A phenylalanine on a loop is the landmark of today's site, which lies on an ankyrin repeat domain-containing protein from Ruegeria. Our binder is a nanobody, numbered sequentially along its chain. Whenever I describe a structure or an effect on binding, I mean something computed, not measured.

Here is the target: MSEDETQPRVKPDAPVSAKPPKFSELDVTGPAYYGDVAALDRRIADGIDINRTDEATGLSALHVAVGTNNLALTKTLVEEHGAEFFADRFGRWPSLIAIECEVSDELSDYIVSAEAQFLGLSDQD

And here is the starting nanobody: QVQLQESGGGLVQAGGSLRLSCAASGSNSYLYAFGWYRQAPGKEREFVAGIGVFGRTKYADSVKGRFTISRDNDTVYLQMNSLKPEDTAVYYCAALLDSRKFRSLSADYWGQGTQVTVSS

Folding the sequences together gives this model.
Amino acid sequence: MSEDETQPRVKPDAPVSAKPPKFSELDVTGPAYYGDVAALDRRIADGIDINRTDEATGLSALHVAVGTNNLALTKTLVEEHGAEFFADRFGRWPSLIAIECEVSDELSDYIVSAEAQFLGLSDQD
Amino acid sequence: QVQLQESGGGLVQAGGSLRLSCAASGSNSYLYAFGWYRQAPGKEREFVAGIGVFGRTKYADSVKGRFTISRDNDTVYLQMNSLKPEDTAVYYCAALLDSRKFRSLSADYWGQGTQVTVSS
Repeated sequence: MSEDETQPRVKPDAPVSAKPPKFSELDVTGPAYYGDVAALDRRIADGIDINRTDEATGLSALHVAVGTNNLALTKTLVEEHGAEFFADRFGRWPSLIAIECEVSDELSDYIVSAEAQFLGLSDQD
Repeated sequence: QVQLQESGGGLVQAGGSLRLSCAASGSNSYLYAFGWYRQAPGKEREFVAGIGVFGRTKYADSVKGRFTISRDNDTVYLQMNSLKPEDTAVYYCAALLDSRKFRSLSADYWGQGTQVTVSS
């Protein structure tokens, strides 16, 4: 194997564990981080709040989907599951994560536009 | 609570290479930023390289172009090439909740350290 051409889009920007074994059944950031859509869908079907955050970092599934350069999951979270936009505990909005992680242009454009739209609907503070 | 275990240190001749590893364990360890730091005898601990939650990297000027930090499967690596005697130190892996604070030396969790010795 001189050059591995089988890589999905998450390899360069996201750590991937072969087994995400320790996620609480209430956790949505783990499934999002590892791209385990089935686990995420089960938690949502069980009524878990898609906006639930990791307590230490304040990161949500949306932050994680953006940071792992996962456009499809990002769209699903925003458009189908009502994911909300907010800053984590260190001031990182989904749009800032997109910039700092140098995600694809399509994802960056999408998340900046979606975040601006959300903030317009929530009024300024 | 995150636990960190370094490995891969040792003795190497100048110009050689070593690869350090840091295994992270604990709830949601994948959401932490990680840094490598080093401390030579009689000197203060200094930042070497850092990698954010989502893969952005930073390096001390003294190691740029020679060292590469990476992460995979909750393991953090430091590839050290073109080693010099001045790279001799105990190398520490550290975990941070705030990836913008790599240089502050106030990481939330520290490993035990692994010795790297570079001889002429």

That landmark, Phe90, meets the binder's CDR3 loop. CDR1 spans the target's Tyr33 helix and Asp54 loop, while CDR2 reaches a largely nonpolar patch around target Val64. Each trial modifies the best design so far, which I call the template.

Trial 1 is S29F+S99P. In CDR1, Ser29 has no regular partner; in CDR3, Ser99 grazes target Arg92. The pair is predicted to be harmless but no improvement, so the template stays. Phe29 finds target Pro21, while the binder shifts and its Leu97 leaves target Phe90. Perhaps gain and loss cancel.

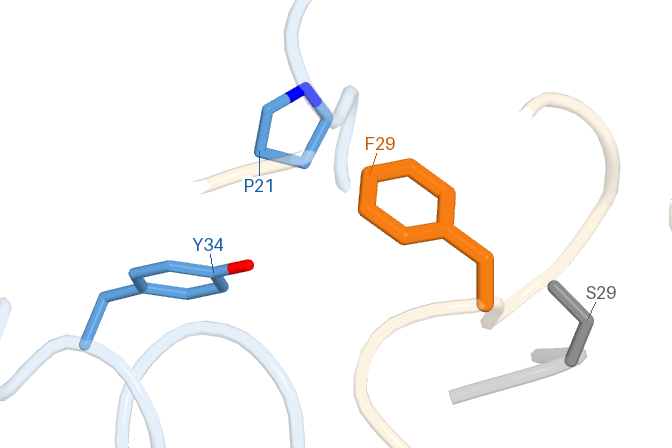
S29F near target Pro21 and Tyr34, with the old side chain gray, the new one orange and target residues blue. These views use one predicted model apiece and draw its polar contacts as dashes; the text goes by what most predictions agree on, which may be fewer bonds.

Trial 2, N28L+D98G, replaces Asn28, which hydrogen-bonds to target Asp54, and Asp98, which rests against target Phe90. It is predicted to be very damaging, and no reliable pose emerges. Leucine's side chain cannot make that bond and glycine offers little to pack, so either could be responsible.

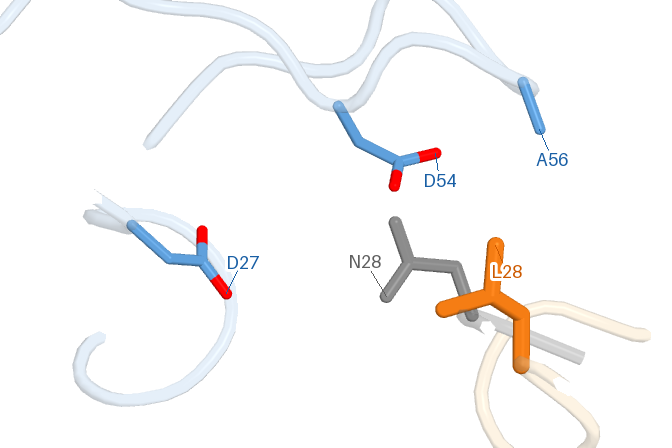
N28L with target Asp27, Asp54 and Ala56.

Trial 3 is F54K+L97Y. Phe54 of CDR2 lies on target Val64, Gly67, Ile97 and Cys101, and Leu97 on target Phe90. This is predicted to be severely harmful. The binder's placement becomes uncertain, plausibly because lysine brings charge to a greasy patch, though tyrosine's bulk may contribute.

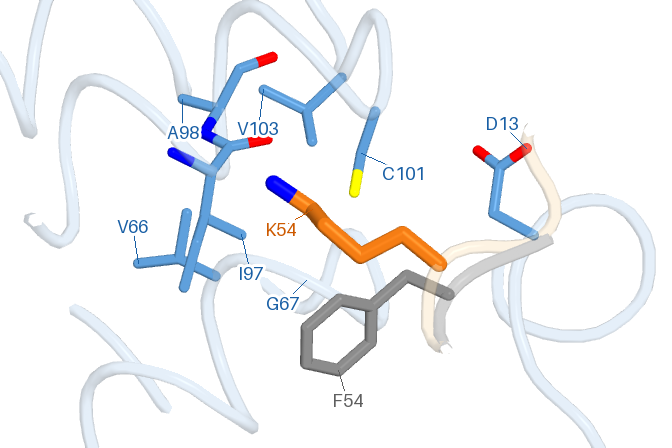
F54K laid onto the template's pose, near target Gly67, Ile97 and Cys101.

Trial 4 combines Y30R+D98V+R100S. Tyr30 nestles among target Phe23, Tyr33 and Tyr34, hydrogen-bonding to Thr29 and the Gly30 backbone. Binder Asp98 and Arg100 both engage Phe90, the arginine by a hydrogen bond to its backbone. The set is predicted to be highly damaging, with no dependable pose. I suspect the lost tyrosine ring, but cannot separate the three.

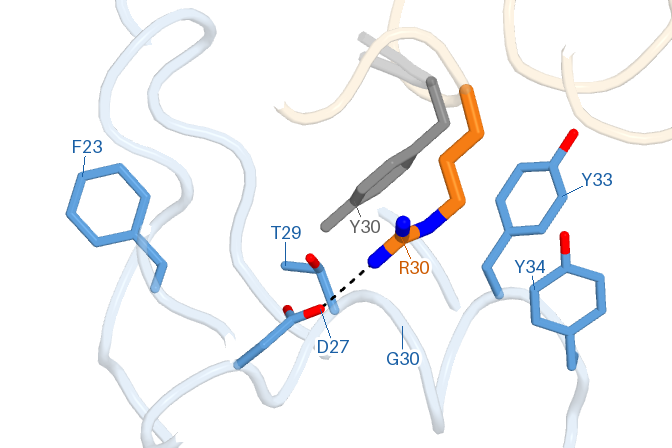
Y30R among target Phe23, Thr29, Tyr33 and Tyr34.

Trial 5, Y30R+G55L, changes that same tyrosine along with a CDR2 glycine lacking any stable contact. It is predicted to be harmful, and the pose is again unresolved. Suspicion of Arg30 grows, although replacing glycine could itself strain a loop.

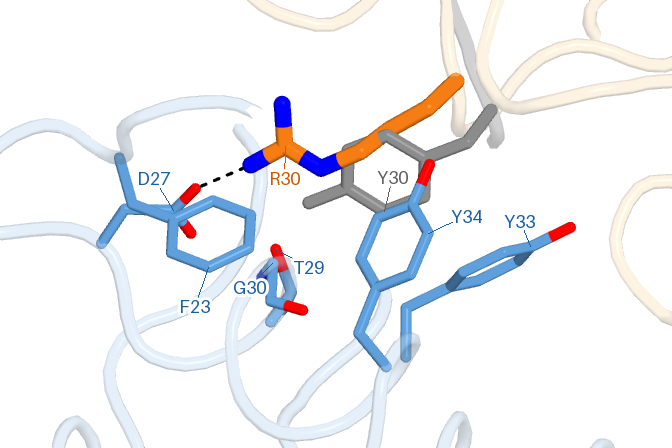
Y30R beside target Asp27, Gly30 and Tyr33.

In trial 6, L31V+F54L, Leu31 starts against target Asp54 and Leu59, and Phe54 on the nonpolar patch. The pair is predicted to be strongly damaging. There is no trustworthy pose, but both side chains shrink, suggesting that hydrophobicity needs the appropriate reach and shape.

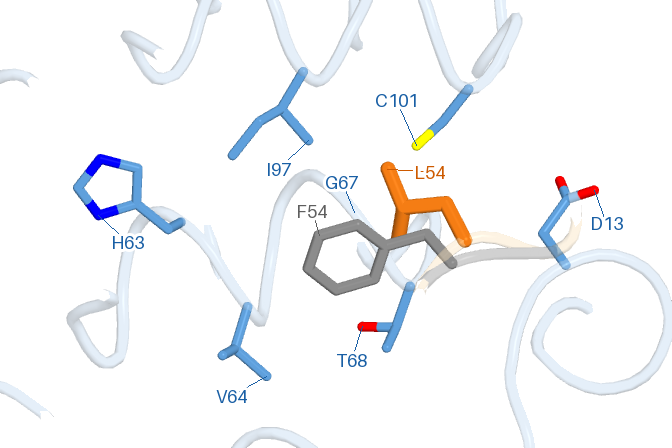
F54L laid onto the template's pose, with target Val64, Gly67 and Ile97.

Trial 7, N28D+R100S, alters the hydrogen-bond donors to target Asp54 and the Phe90 backbone. It is predicted to be very harmful, leaving no convincing complex. One possibility is that Asp28 repels the target's aspartate.

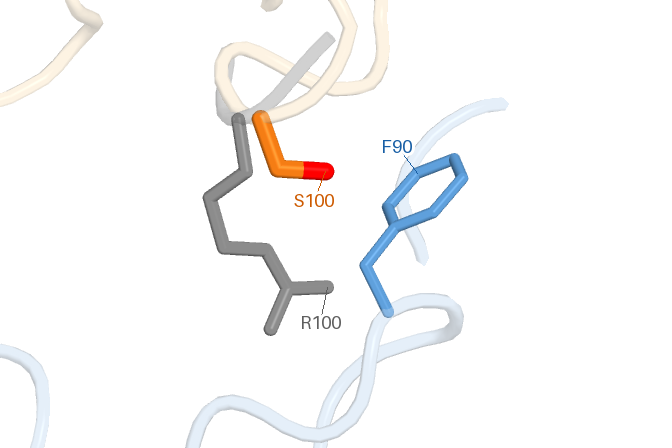
R100S laid onto the template's pose, beside target Phe90.

Trial 8 is Y32P+D98E. Tyr32 in CDR1 brushes target Ala56, and Asp98 leans on Phe90. These substitutions are predicted to be severely damaging, and the binder finds no clear position. Proline may distort CDR1, or the longer glutamate may fit poorly.

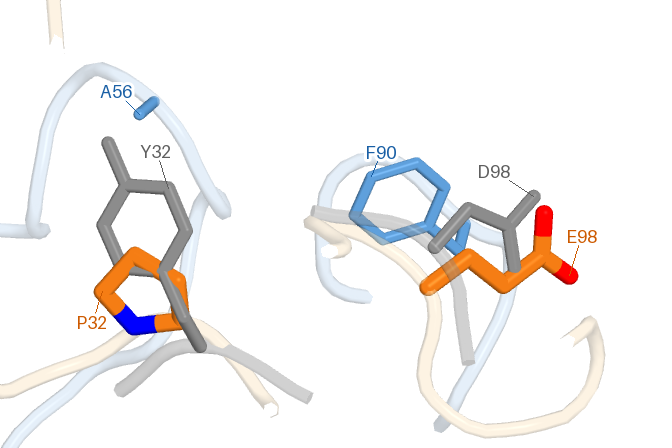
D98E and Y32P with target Ala56 and Phe90.

Trial 9, Y30R+L31V+S99V, changes the tyrosine on the target's helix, the leucine on its Asp54 loop and the serine near its Arg92. The combination is predicted to be highly harmful. Without a credible pose, I can only infer that CDR1 loses neighboring supports.

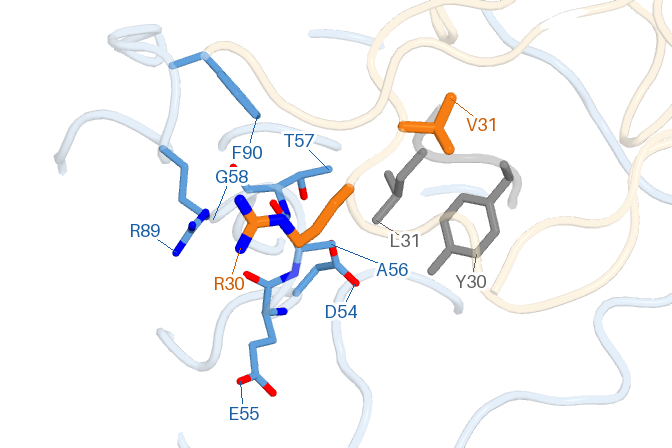
Y30R and L31V laid onto the template's pose, with target Asp54, Ala56 and Phe90.

Trial 10 is L31K+D98Y, at positions touching target Asp54 and Leu59, and target Phe90, respectively. It is predicted to be very damaging, with the pose in doubt. You might picture a salt bridge and stacked rings, but both need a geometry that may be unavailable here.

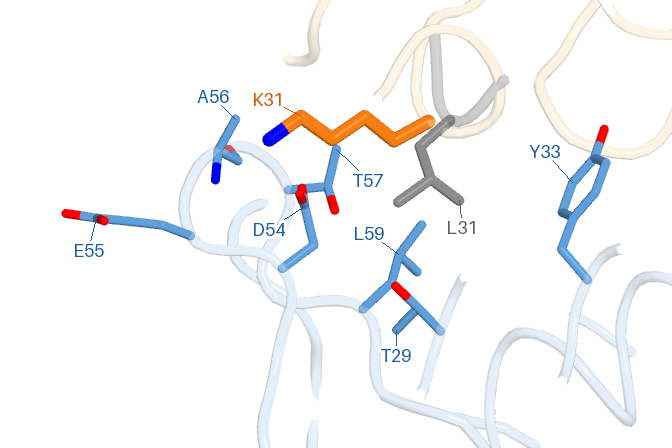
L31K laid onto the template's pose, near target Asp54, Glu55 and Leu59.

Trial 11, S29F+L97A, changes the unpartnered Ser29 and the leucine against target Phe90. It is predicted to be advantageous and becomes the template. Phe29 meets target Pro21, while Ala97 touches both Ala56 and Phe90 of the target. Since Phe29 brought no net gain in trial 1, the smaller residue at 97 may help CDR3 settle, though neither substitution is tested alone.

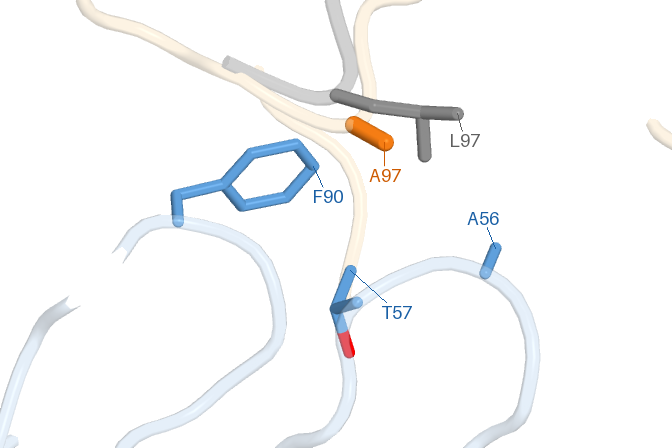
L97A with target Ala56, Thr57 and Phe90.

Trial 12 is V53A+S106N. The backbone of Val53, in CDR2, hydrogen-bonds to target Tyr33; Ser106, in CDR3, has no lasting contact. The pair is predicted to be helpful, and both are carried forward. Ala53 keeps the bond and Asn106 remains unengaged. The binder shifts, bringing Leu31 onto target Leu59 and Phe54 off target Ile97. These contacts do not really explain the gain.

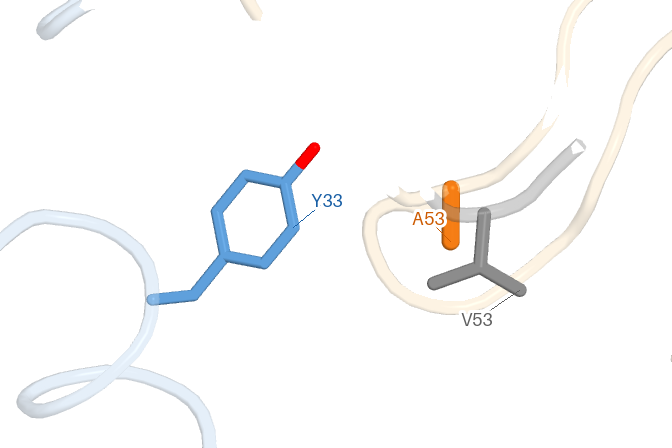
V53A beside target Tyr33.

Trial 13 is F29L+F54L+R56F. Phe29 covers target Pro21, Phe54 occupies its patch, now including target Tyr33 and Thr68, and Arg56 hydrogen-bonds to the backbone of target Glu100. This is predicted to be strongly harmful, and no firm pose results. Leucine at 54 again accompanies a large loss, hinting that the ring matters.

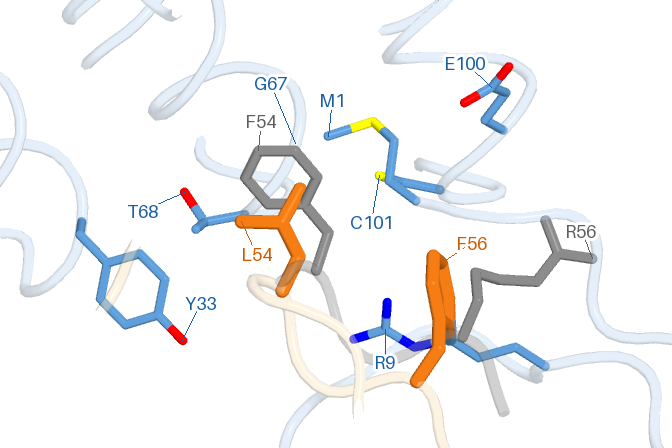
F54L and R56F with target Tyr33, Thr68, Glu100 and Cys101.

Trial 14, F54R+G55K+A97L, replaces that same phenylalanine, a glycine skimming target Val10, and the alanine against target Ala56 and Phe90. It is predicted to be severely damaging, with no reliable placement. As with lysine earlier, a positive charge at 54 probably suits the patch poorly.

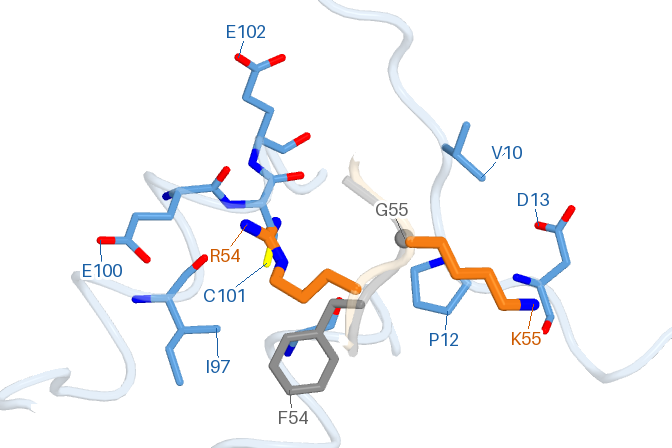
F54R and G55K laid onto the template's pose, near target Val10, Ile97 and Cys101.

Trial 15 is Y30D+S99A. Tyr30 still lies along its helix and now also hydrogen-bonds to target Asp27; Ser99 just reaches target Arg92. The pair is predicted to be very harmful. Asp30 only grazes target Lys22 and Phe23, and Ala99 has no consistent partner. The binder moves: its framework Asp72 meets target Ala18, but Asn28 loses target Asp54 and Phe29 loses Pro21. A short acid near target Asp27 seems unable to anchor CDR1.

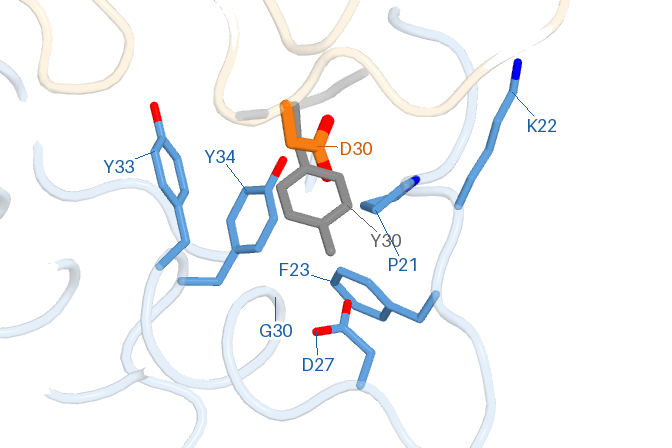
Y30D with target Lys22, Phe23, Asp27 and Tyr33.

Trial 16, S99P+R100S+F102L, lies wholly in CDR3. Ser99 lightly touches target Arg92, Arg100 bonds to the Phe90 backbone, and Phe102 has no regular contact. The set is predicted to be advantageous and joins the template. Pro99 rests against Arg92, Ser100 and Leu102 hold no contact, and Phe54 regains target Ile97. Proline may steady the loop in this setting, though it brought no net gain in trial 1. The arginine's bond appears dispensable here, pointing suspicion in trial 7 toward N28D.

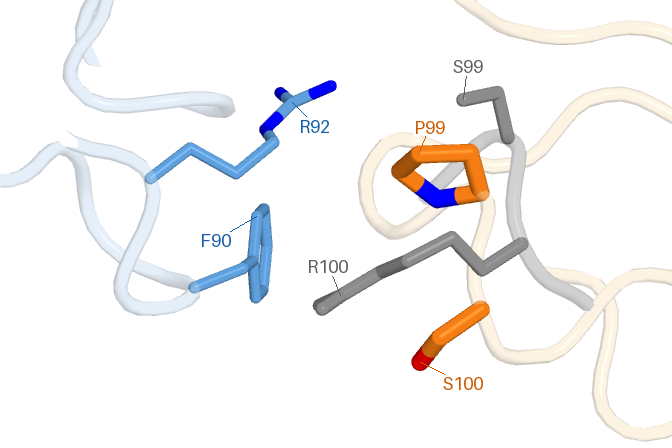
R100S and S99P with target Phe90 and Arg92.

Trial 17 is R56F+D98E. Arg56 bonds to the target's Glu100 backbone and touches Cys101, while Asp98 sits on Phe90. This is predicted to be harmful, so the template stands. Phe56 merely brushes target Glu100 and Glu102; Glu98 keeps Phe90, but Ala97 loses target Ala56. A ring that cannot donate a hydrogen bond is probably a poor exchange for arginine at this acidic edge.

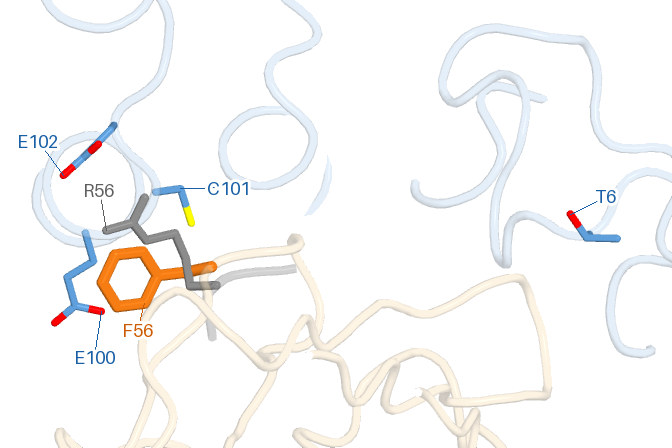
R56F near target Glu100, Cys101 and Glu102.

The best design, then, comes from trial 16. It carries S29F+V53A+L97A+S99P+R100S+F102L+S106N, has a confidently modelled interface, and is predicted to be far better than the start.

Its sequence is: QVQLQESGGGLVQAGGSLRLSCAASGSNFYLYAFGWYRQAPGKEREFVAGIGAFGRTKYADSVKGRFTISRDNDTVYLQMNSLKPEDTAVYYCAALADPSKLRSLNADYWGQGTQVTVSS

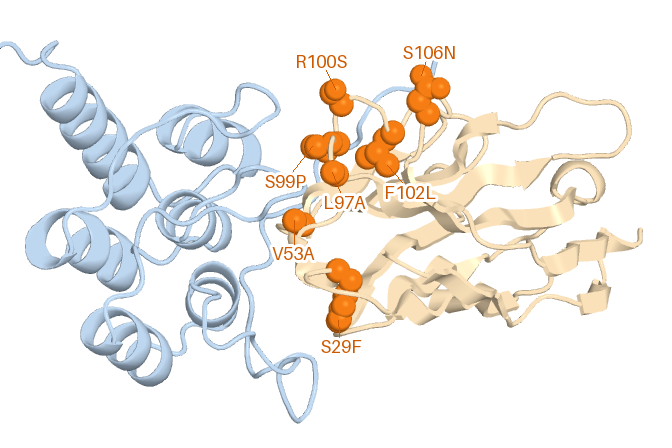
The final complex, with the target pale blue, the binder pale orange and side chains that differ from the start as orange spheres.

So what does this target want? The predictions favor two aromatic anchors on the binder: Tyr30, packing and hydrogen-bonding around target Thr29, and Phe54, covering the Val64 patch. They favor a neutral hydrogen-bond donor at 28 and leucine at 31 for the target's Asp54 loop, and arginine at 56 for its acidic edge. Around these, they prefer phenylalanine at 29 against target Pro21, a small residue at 53, and compact Ala97, Asp98 and Pro99 against target Phe90 and Arg92.

They disfavor charge at binder positions 30 and 54, smaller side chains at 31 and 54, an acid at 28 and proline at 32. Because every substitution arrives with others, treat each of these preferences as an inference.